# Mutating a helical minibinder against a Tai4 family immunity protein

A tryptophan sits one helical turn from an arginine in this site on the T6SS amidase immunity protein (Tai4 family) from Pluralibacter gergoviae. Every structure and binding outcome here was computed rather than measured.

Target sequence: MGAKIIHRYYIFMLMIVSLSAAAKVLPETSSFTQQQIFTHWVENRCIGKITADKALVSDANASAAAWLEVSSLPVEVFEKADAAIDKGLKEPLTGSTHYSYNVLKCTLIAQSRDIQHLYSQ

Starting 65-residue binder: QLVRELRRRAAKFDGEDGKKEFSALLKQMEDEAAGEPNPEVKREIKRAAKQLLQAYFEAESAQRQ

Structure prediction before any mutation:
Amino acid sequence: MGAKIIHRYYIFMLMIVSLSAAAKVLPETSSFTQQQIFTHWVENRCIGKITADKALVSDANASAAAWLEVSSLPVEVFEKADAAIDKGLKEPLTGSTHYSYNVLKCTLIAQSRDIQHLYSQ
Amino acid sequence: QLVRELRRRAAKFDGEDGKKEFSALLKQMEDEAAGEPNPEVKREIKRAAKQLLQAYFEAESAQRQ
Repeated sequence: MGAKIIHRYYIFMLMIVSLSAAAKVLPETSSFTQQQIFTHWVENRCIGKITADKALVSDANASAAAWLEVSSLPVEVFEKADAAIDKGLKEPLTGSTHYSYNVLKCTLIAQSRDIQHLYSQ
Repeated sequence: QLVRELRRRAAKFDGEDGKKEFSALLKQMEDEAAGEPNPEVKREIKRAAKQLLQAYFEAESAQRQ
């Protein structure tokens, strides 16, 4: 009598735990490494500089702010990174005249030696 | 309210001279945080510096548009 009741509750509890574990789709920004947090900040800040769409500018800046909130780096690093983004955006990306590839350029800038060197200092 | 005040101050850092004043304020805040023995106050100074930086970038974006 008691063993069957305990067995049913155990199975029921396991099913509840399993369903709850499937509820999360996206990771939290705080679960990333500090280097990833800095890299993603650079990407989002860069996206906000390359578009004339006011809604996207606002969203990119807000997204960058979310990365900044979980960063342990001094704010001076982000000041220097902002200037390095501007410098990188002035350099041409050769090879195609059909697309500007500014989104790709933002990814390349974030992975560049100039940007990653600011993190490692 | 703090965010609104920081945005108001950030809008005053206009032009090249304003950018220099902004950078000096950020450095002063980081230096004060580095010398702060109380860890709670230290965290608040660092948080305020981040908020000021974000407000400056938001004001810059609005002027560009």

Initially, binder F57 on helix 3 lay against that pair, target W41 and R45, while binder L26, E30, A49, K50 and L53 gathered around target V75. All mutations were in the binder, each set made on the current lead, the best design up to that point.

## E to P at position 16, Q to S at 54, F to W at 57

On a quick pass, this trio helped predicted binding and was carried forward. W57 kept the phenylalanine's contacts with target W41, R45 and D82, and its larger ring also reached F78. S54 gave up a hydrogen bond to the target N61 backbone, and position 16 stayed off the interface. The pose shifted, and no mutation could be credited alone.

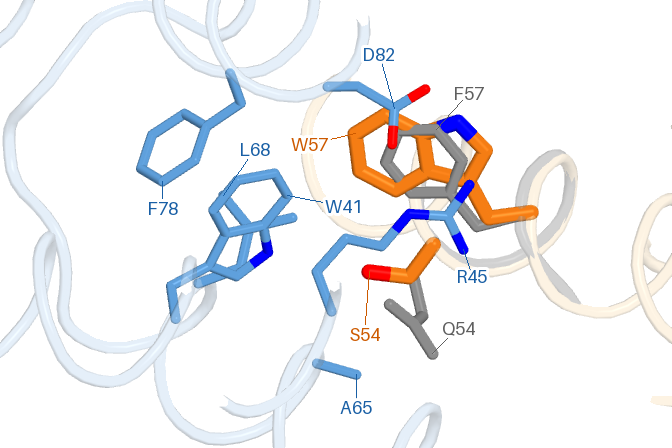
F to W at 57 and Q to S at 54 near target W41, R45, A65 and F78, with the old binder laid onto the new pose (old side chains gray, new orange, target blue). Each close-up shows one of several predicted models, with close polar atoms joined by dashes; the description keeps to bonds found in a majority of the models.

## K to Y at position 50, W to Y at 57, E to Y at 58

This mutant's predicted interaction was far weaker than the current lead's, with no reliable pose. Binder K50 had hydrogen-bonded to the backbone of target E69 and S71, which a rigid tyrosine probably could not reproduce. Replacing W57 may also have hurt, whereas E58 had only grazed target N61.

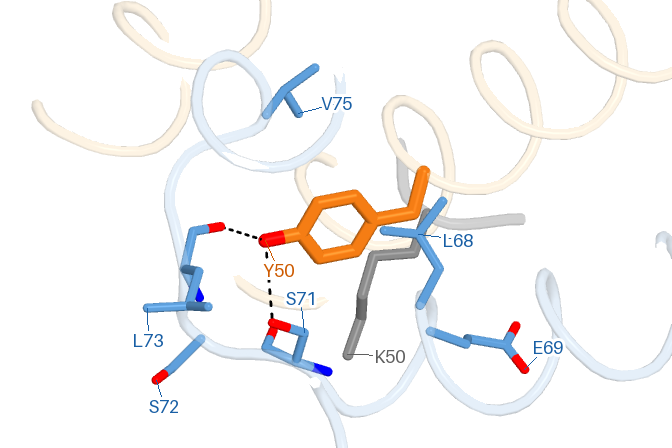
K to Y at 50 near target L68, E69, S71 and V75.

## L to V at position 2, V to Y at 3, S to D at 61

These mutations undermined the modelled interaction. D61 kept the hydrogen bond to target N61 and added a salt bridge to R45, while positions 2 and 3 made no lasting contact. However, the pose shifted and binder E30 and K50 lost contacts with target V75, perhaps outweighing the new charge pair.

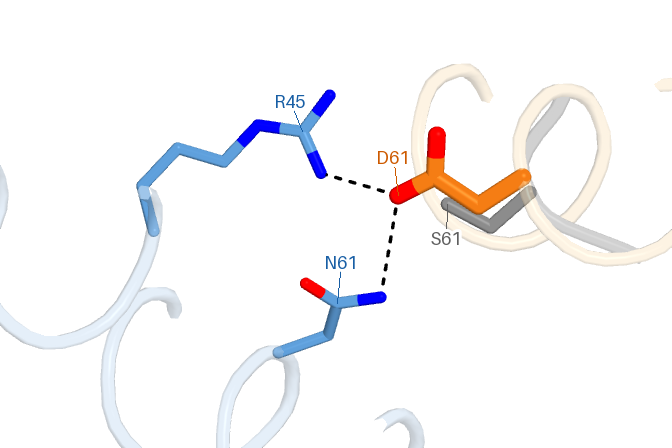
S to D at 61 near target R45 and N61, with the old binder overlaid on the new pose.

## E to Q at position 21, Q to R at 28, E to K at 30, E to D at 60

This set seemed to hurt predicted binding. K30 traded a hydrogen bond to the target V75 backbone for a salt bridge with E79, which lost its bond to binder S23. D60, probably too short, dropped the salt bridge to target R45. Positions 21 and 28 stayed uninvolved.

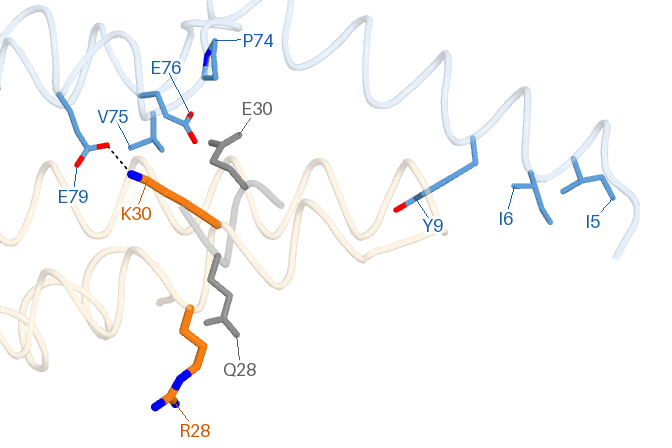
E to K at 30 and Q to R at 28, with target Y9, V75, E76 and E79.

## E to F at position 5, K to T at 12, K to A at 50

The computed interaction weakened sharply, leaving no trustworthy pose. Of the replaced residues, only K50 had steadily engaged the target. Alanine has neither the long chain that lay against target L68 nor an amine for backbone carbonyls, making it the likeliest cause.

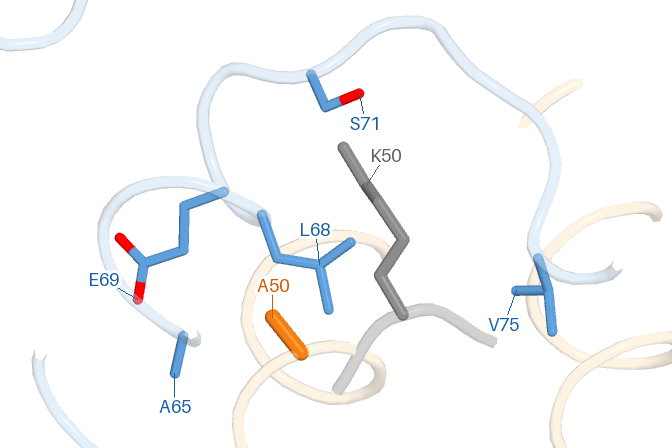
K to A at 50 near target L68, E69 and S71.

## K to R at position 12, L to P at 25, E to D at 32

With these mutations, the predicted interaction was severely undermined, and no dependable pose emerged. None of the original residues had held the target, so contacts did not explain it. Proline, lacking a backbone NH, plausibly disrupted binder helix 2.

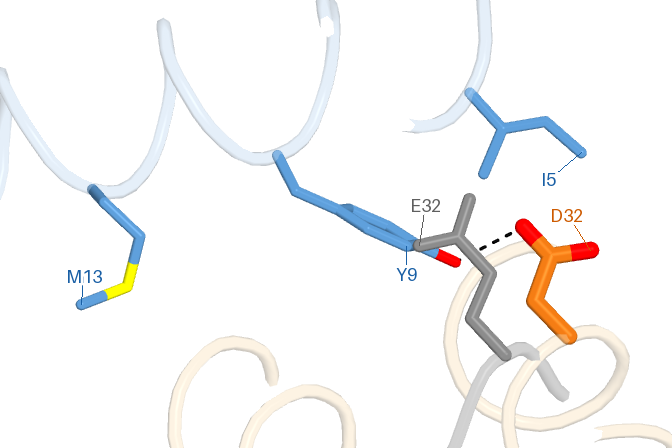
E to D at 32, with target I5, Y9 and M13.

## S to Y at position 23, E to F at 30, W to M at 57

This combination hurt predicted binding badly. M57 kept target R45 but left W41, F78 and D82 for N61 and A64, suggesting that a flexible chain substituted poorly for a flat ring. Y23 swapped a hydrogen bond to target E79 for one to D82, and F30 lost the bond to the target V75 backbone. New salt bridges from binder K19 did not compensate.

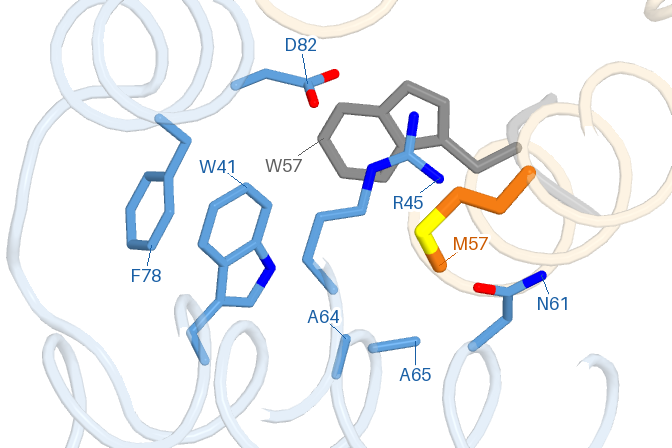
W to M at 57 near target W41, R45, N61 and F78.

## R to K at position 9, Q to L at 28, R to S at 47, E to G at 58

This mutant roughly kept the predicted strength of the current lead, which stayed in place. K9 newly leaned on target F12 and S47 hydrogen-bonded to target E69, while binder L28 and G58 made only glancing contact. Losses around target V75 may have cancelled the gains.

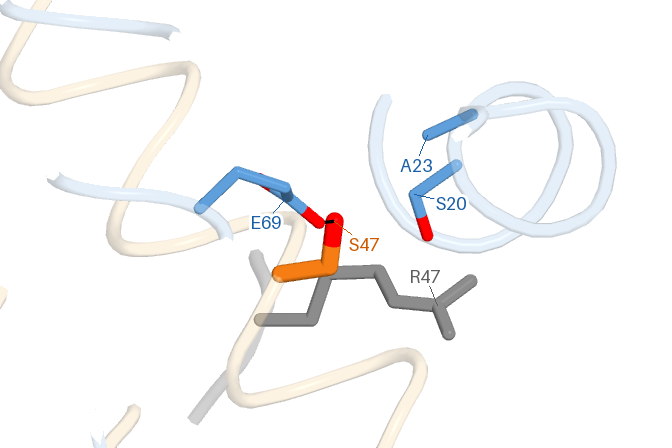
R to S at 47 near target S20, A23 and E69.

## L to W at position 25, Q to N at 51, S to T at 61

The modelled interaction was essentially undisturbed. T61 lost serine's hydrogen bond to target N61, suggesting that bond was dispensable. W25 found no steady partner, and the shorter N51 no longer brushed target E69.

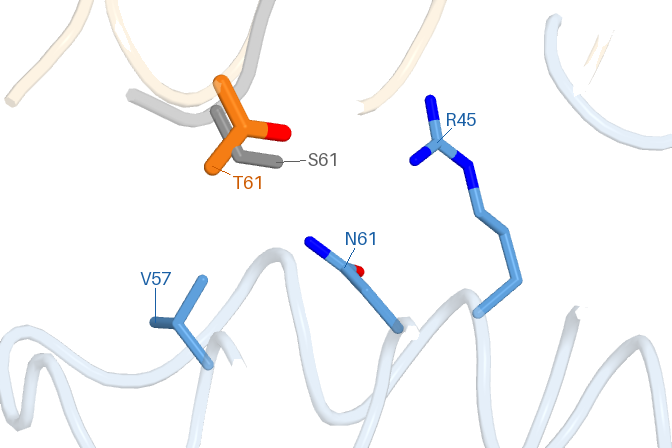
S to T at 61 near target R45, V57 and N61.

## D to Q at position 17, M to I at 29, Q to R at 51

These mutations seemed to help predicted binding, and the mutant became the current lead. Where glutamine had skimmed target E69, the longer, positive R51 formed a salt bridge and also hydrogen-bonded to the target S18 backbone. In the shifted pose, I29 met target I11 and binder Q28 bonded to target H7, while Q17 stayed clear. The gain may have come from this broader hold on the target's N-terminal helix.

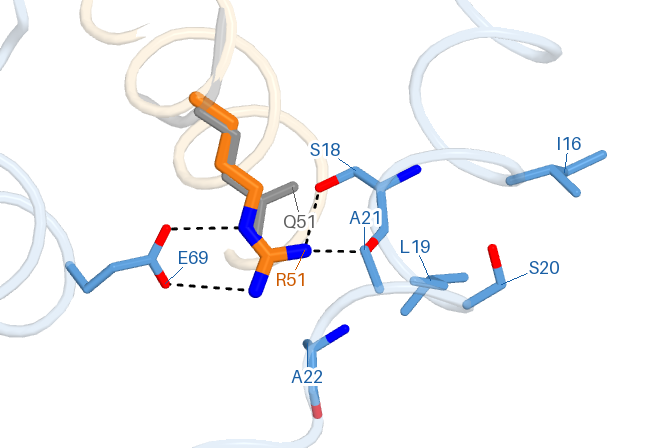
Q to R at 51 near target S18, L19 and E69.

## R to K at position 9, S to Q at 23, V to L at 41

The predicted interaction lost strength against the current lead, even though K9 bonded to target Y9 and L41 settled against target M15. Q23 lost serine's hydrogen bond to target E79, and binder E30 slipped off target P74. Glutamine may have been too long for a spot that suited a small hydroxyl.

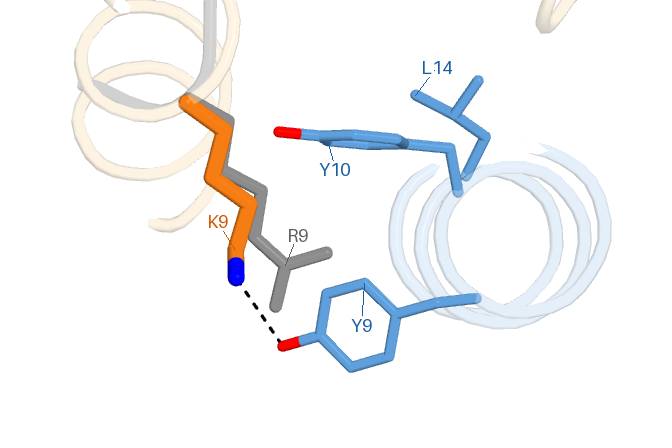
R to K at 9 near target Y9, Y10 and L14.

## E to T at position 44, R to I at 51, L to A at 53

These substitutions left computed binding about level. T44 lost target L19, I51 lost target S18 and E69, and A53 scarcely reached target V75. Binder E30 gained hydrogen bonds to the target backbone at V75 and E76, possibly compensating. The R51 salt bridge therefore looked optional.

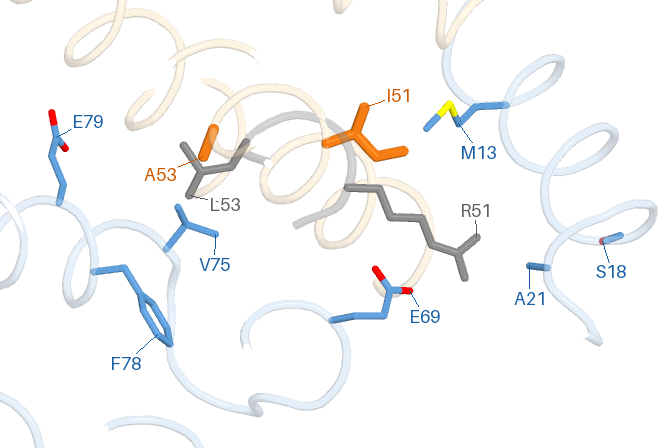
R to I at 51 and L to A at 53 near target S18, E69 and V75.

## R to A at position 4, F to L at 22, A to D at 34, A to V at 59

On a quick pass, predicted binding improved, and all four were carried forward. None of these positions touched the target steadily, before or after. Elsewhere, binder L6 and A48 gained nonpolar contacts with target V17 and L14, and binder E30 regained its bond to the target V75 backbone. The effect was presumably indirect, perhaps through how the helices packed together.

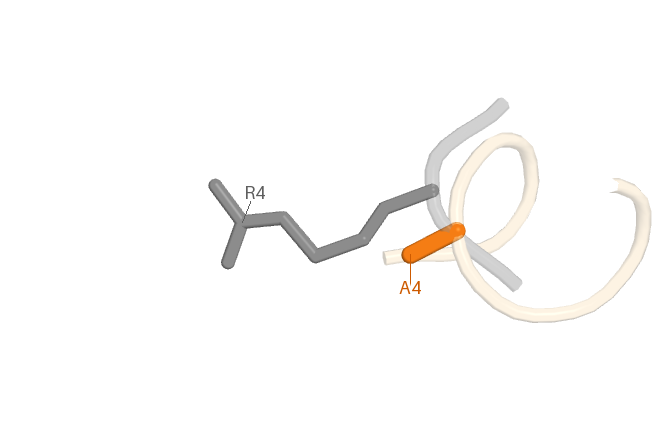
R to A at 4, with no target residue near enough to draw.

## L to S at position 2, L to Y at 6, V to L at 41

This mutant about matched the current lead's predicted strength. Y6 kept target V17 and added packing and a backbone hydrogen bond at L14, while S2 traded target V17 and S20 for A21. L41 again met target M15. Since L41 and K9 had now each appeared in a neutral mutant, Q23 looked likelier to have caused the earlier loss.

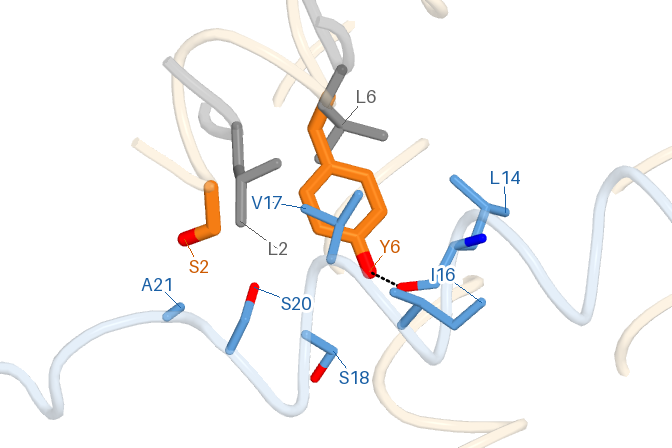
L to Y at 6 and L to S at 2 near target L14, V17 and A21.

## R to I at position 9, E to Q at 32, W to F at 57

The modelled interaction was largely undisturbed. F57 gave up target F78 but kept W41, R45 and D82, suggesting either ring could serve. Neutral Q32 lost the salt bridge to target R8, while I9 rested against target Y10 and binder R47 paired with target E69, possibly offsetting the losses.

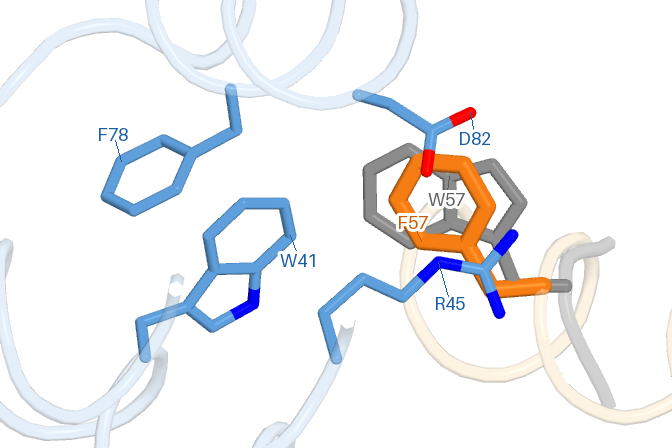
W to F at 57 near target W41, R45, F78 and D82.

## L to S at position 2, R to Q at 51, E to D at 58

This set seemed binding-neutral in the prediction. Q51 kept only a hydrogen bond to target E69, but binder R47 took over the salt bridge, which may have covered the loss. S2 loosened the contact with target V17, and D58, like the glutamate, merely skimmed target N61.

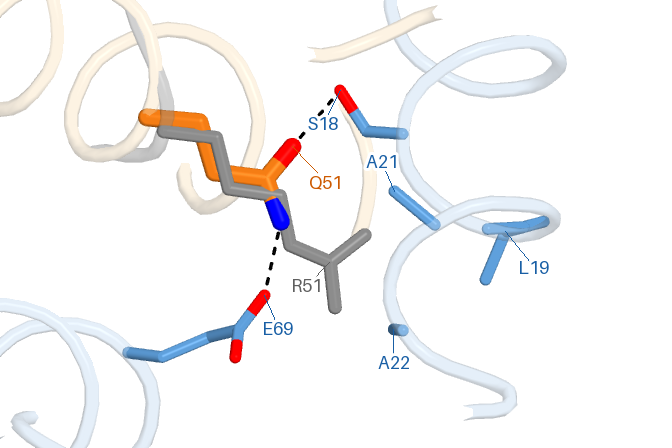
R to Q at 51 near target S18 and E69.

## E to D at position 44, I to T at 45, A to G at 48

Predicted strength stayed close to the current lead's. The smaller residues gave up packing against target L19, M15 and L14 respectively, while the backbones of D44 and G48 hydrogen-bonded to target S18. Binder I29 picked up target L14, so this patch apparently accepted more than one arrangement.

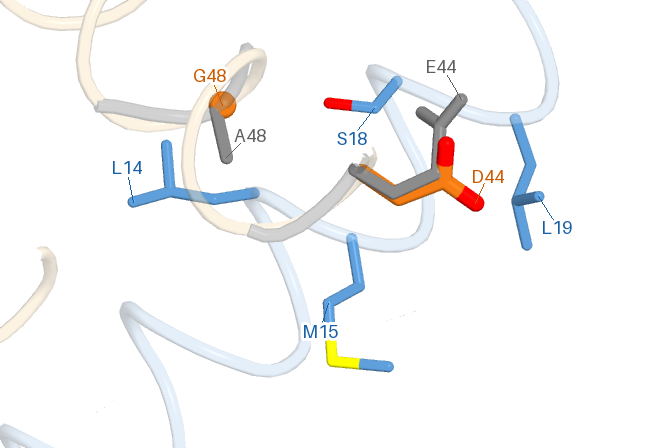
A to G at 48 and E to D at 44 near target L14, M15, S18 and L19.

## The best design and what the target wants

The best design was the mutant that added A4, L22, D34 and V59 to the previously retained P16, S54, W57, Q17, I29 and R51. Its predicted binding was far better than the starting binder's, with a confidently modelled interface.

Final sequence: QLVAELRRRAAKFDGPQGKKELSALLKQIEDEADGEPNPEVKREIKRAAKRLLSAYWEVESAQRQ

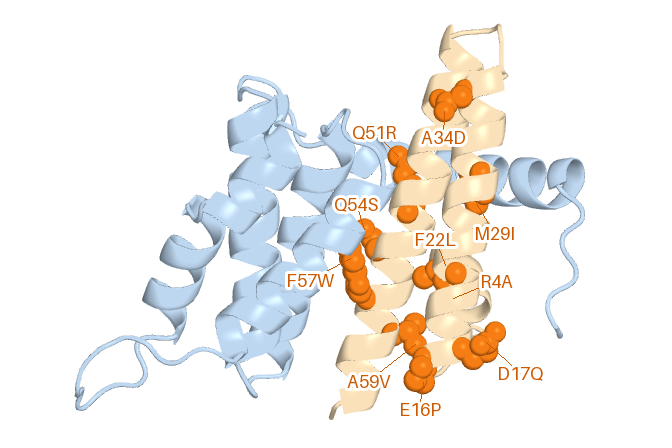
The final complex, target pale blue and binder pale orange, with side chains that differ from the start as orange spheres.

The predictions favored two anchors on binder helix 3: lysine at 50, lying along target L68 and bonding to the loop backbone at S71 and L73, and tryptophan or phenylalanine at 57, against target W41 and R45. In support, they favored a small hydroxyl at 23 for target E79, glutamate at 30 for the target V75 backbone, and glutamate at 60 for target R45. Contact with the target's N-terminal helix and E69 accompanied gains, but tolerated varied side chains.

Because mutations came in groups, these assignments remain inferences. The predictions argued against replacing K50, putting methionine at 57 or aspartate at 61, enlarging S23, reversing the charge at 30, and placing proline in the middle of helix 2.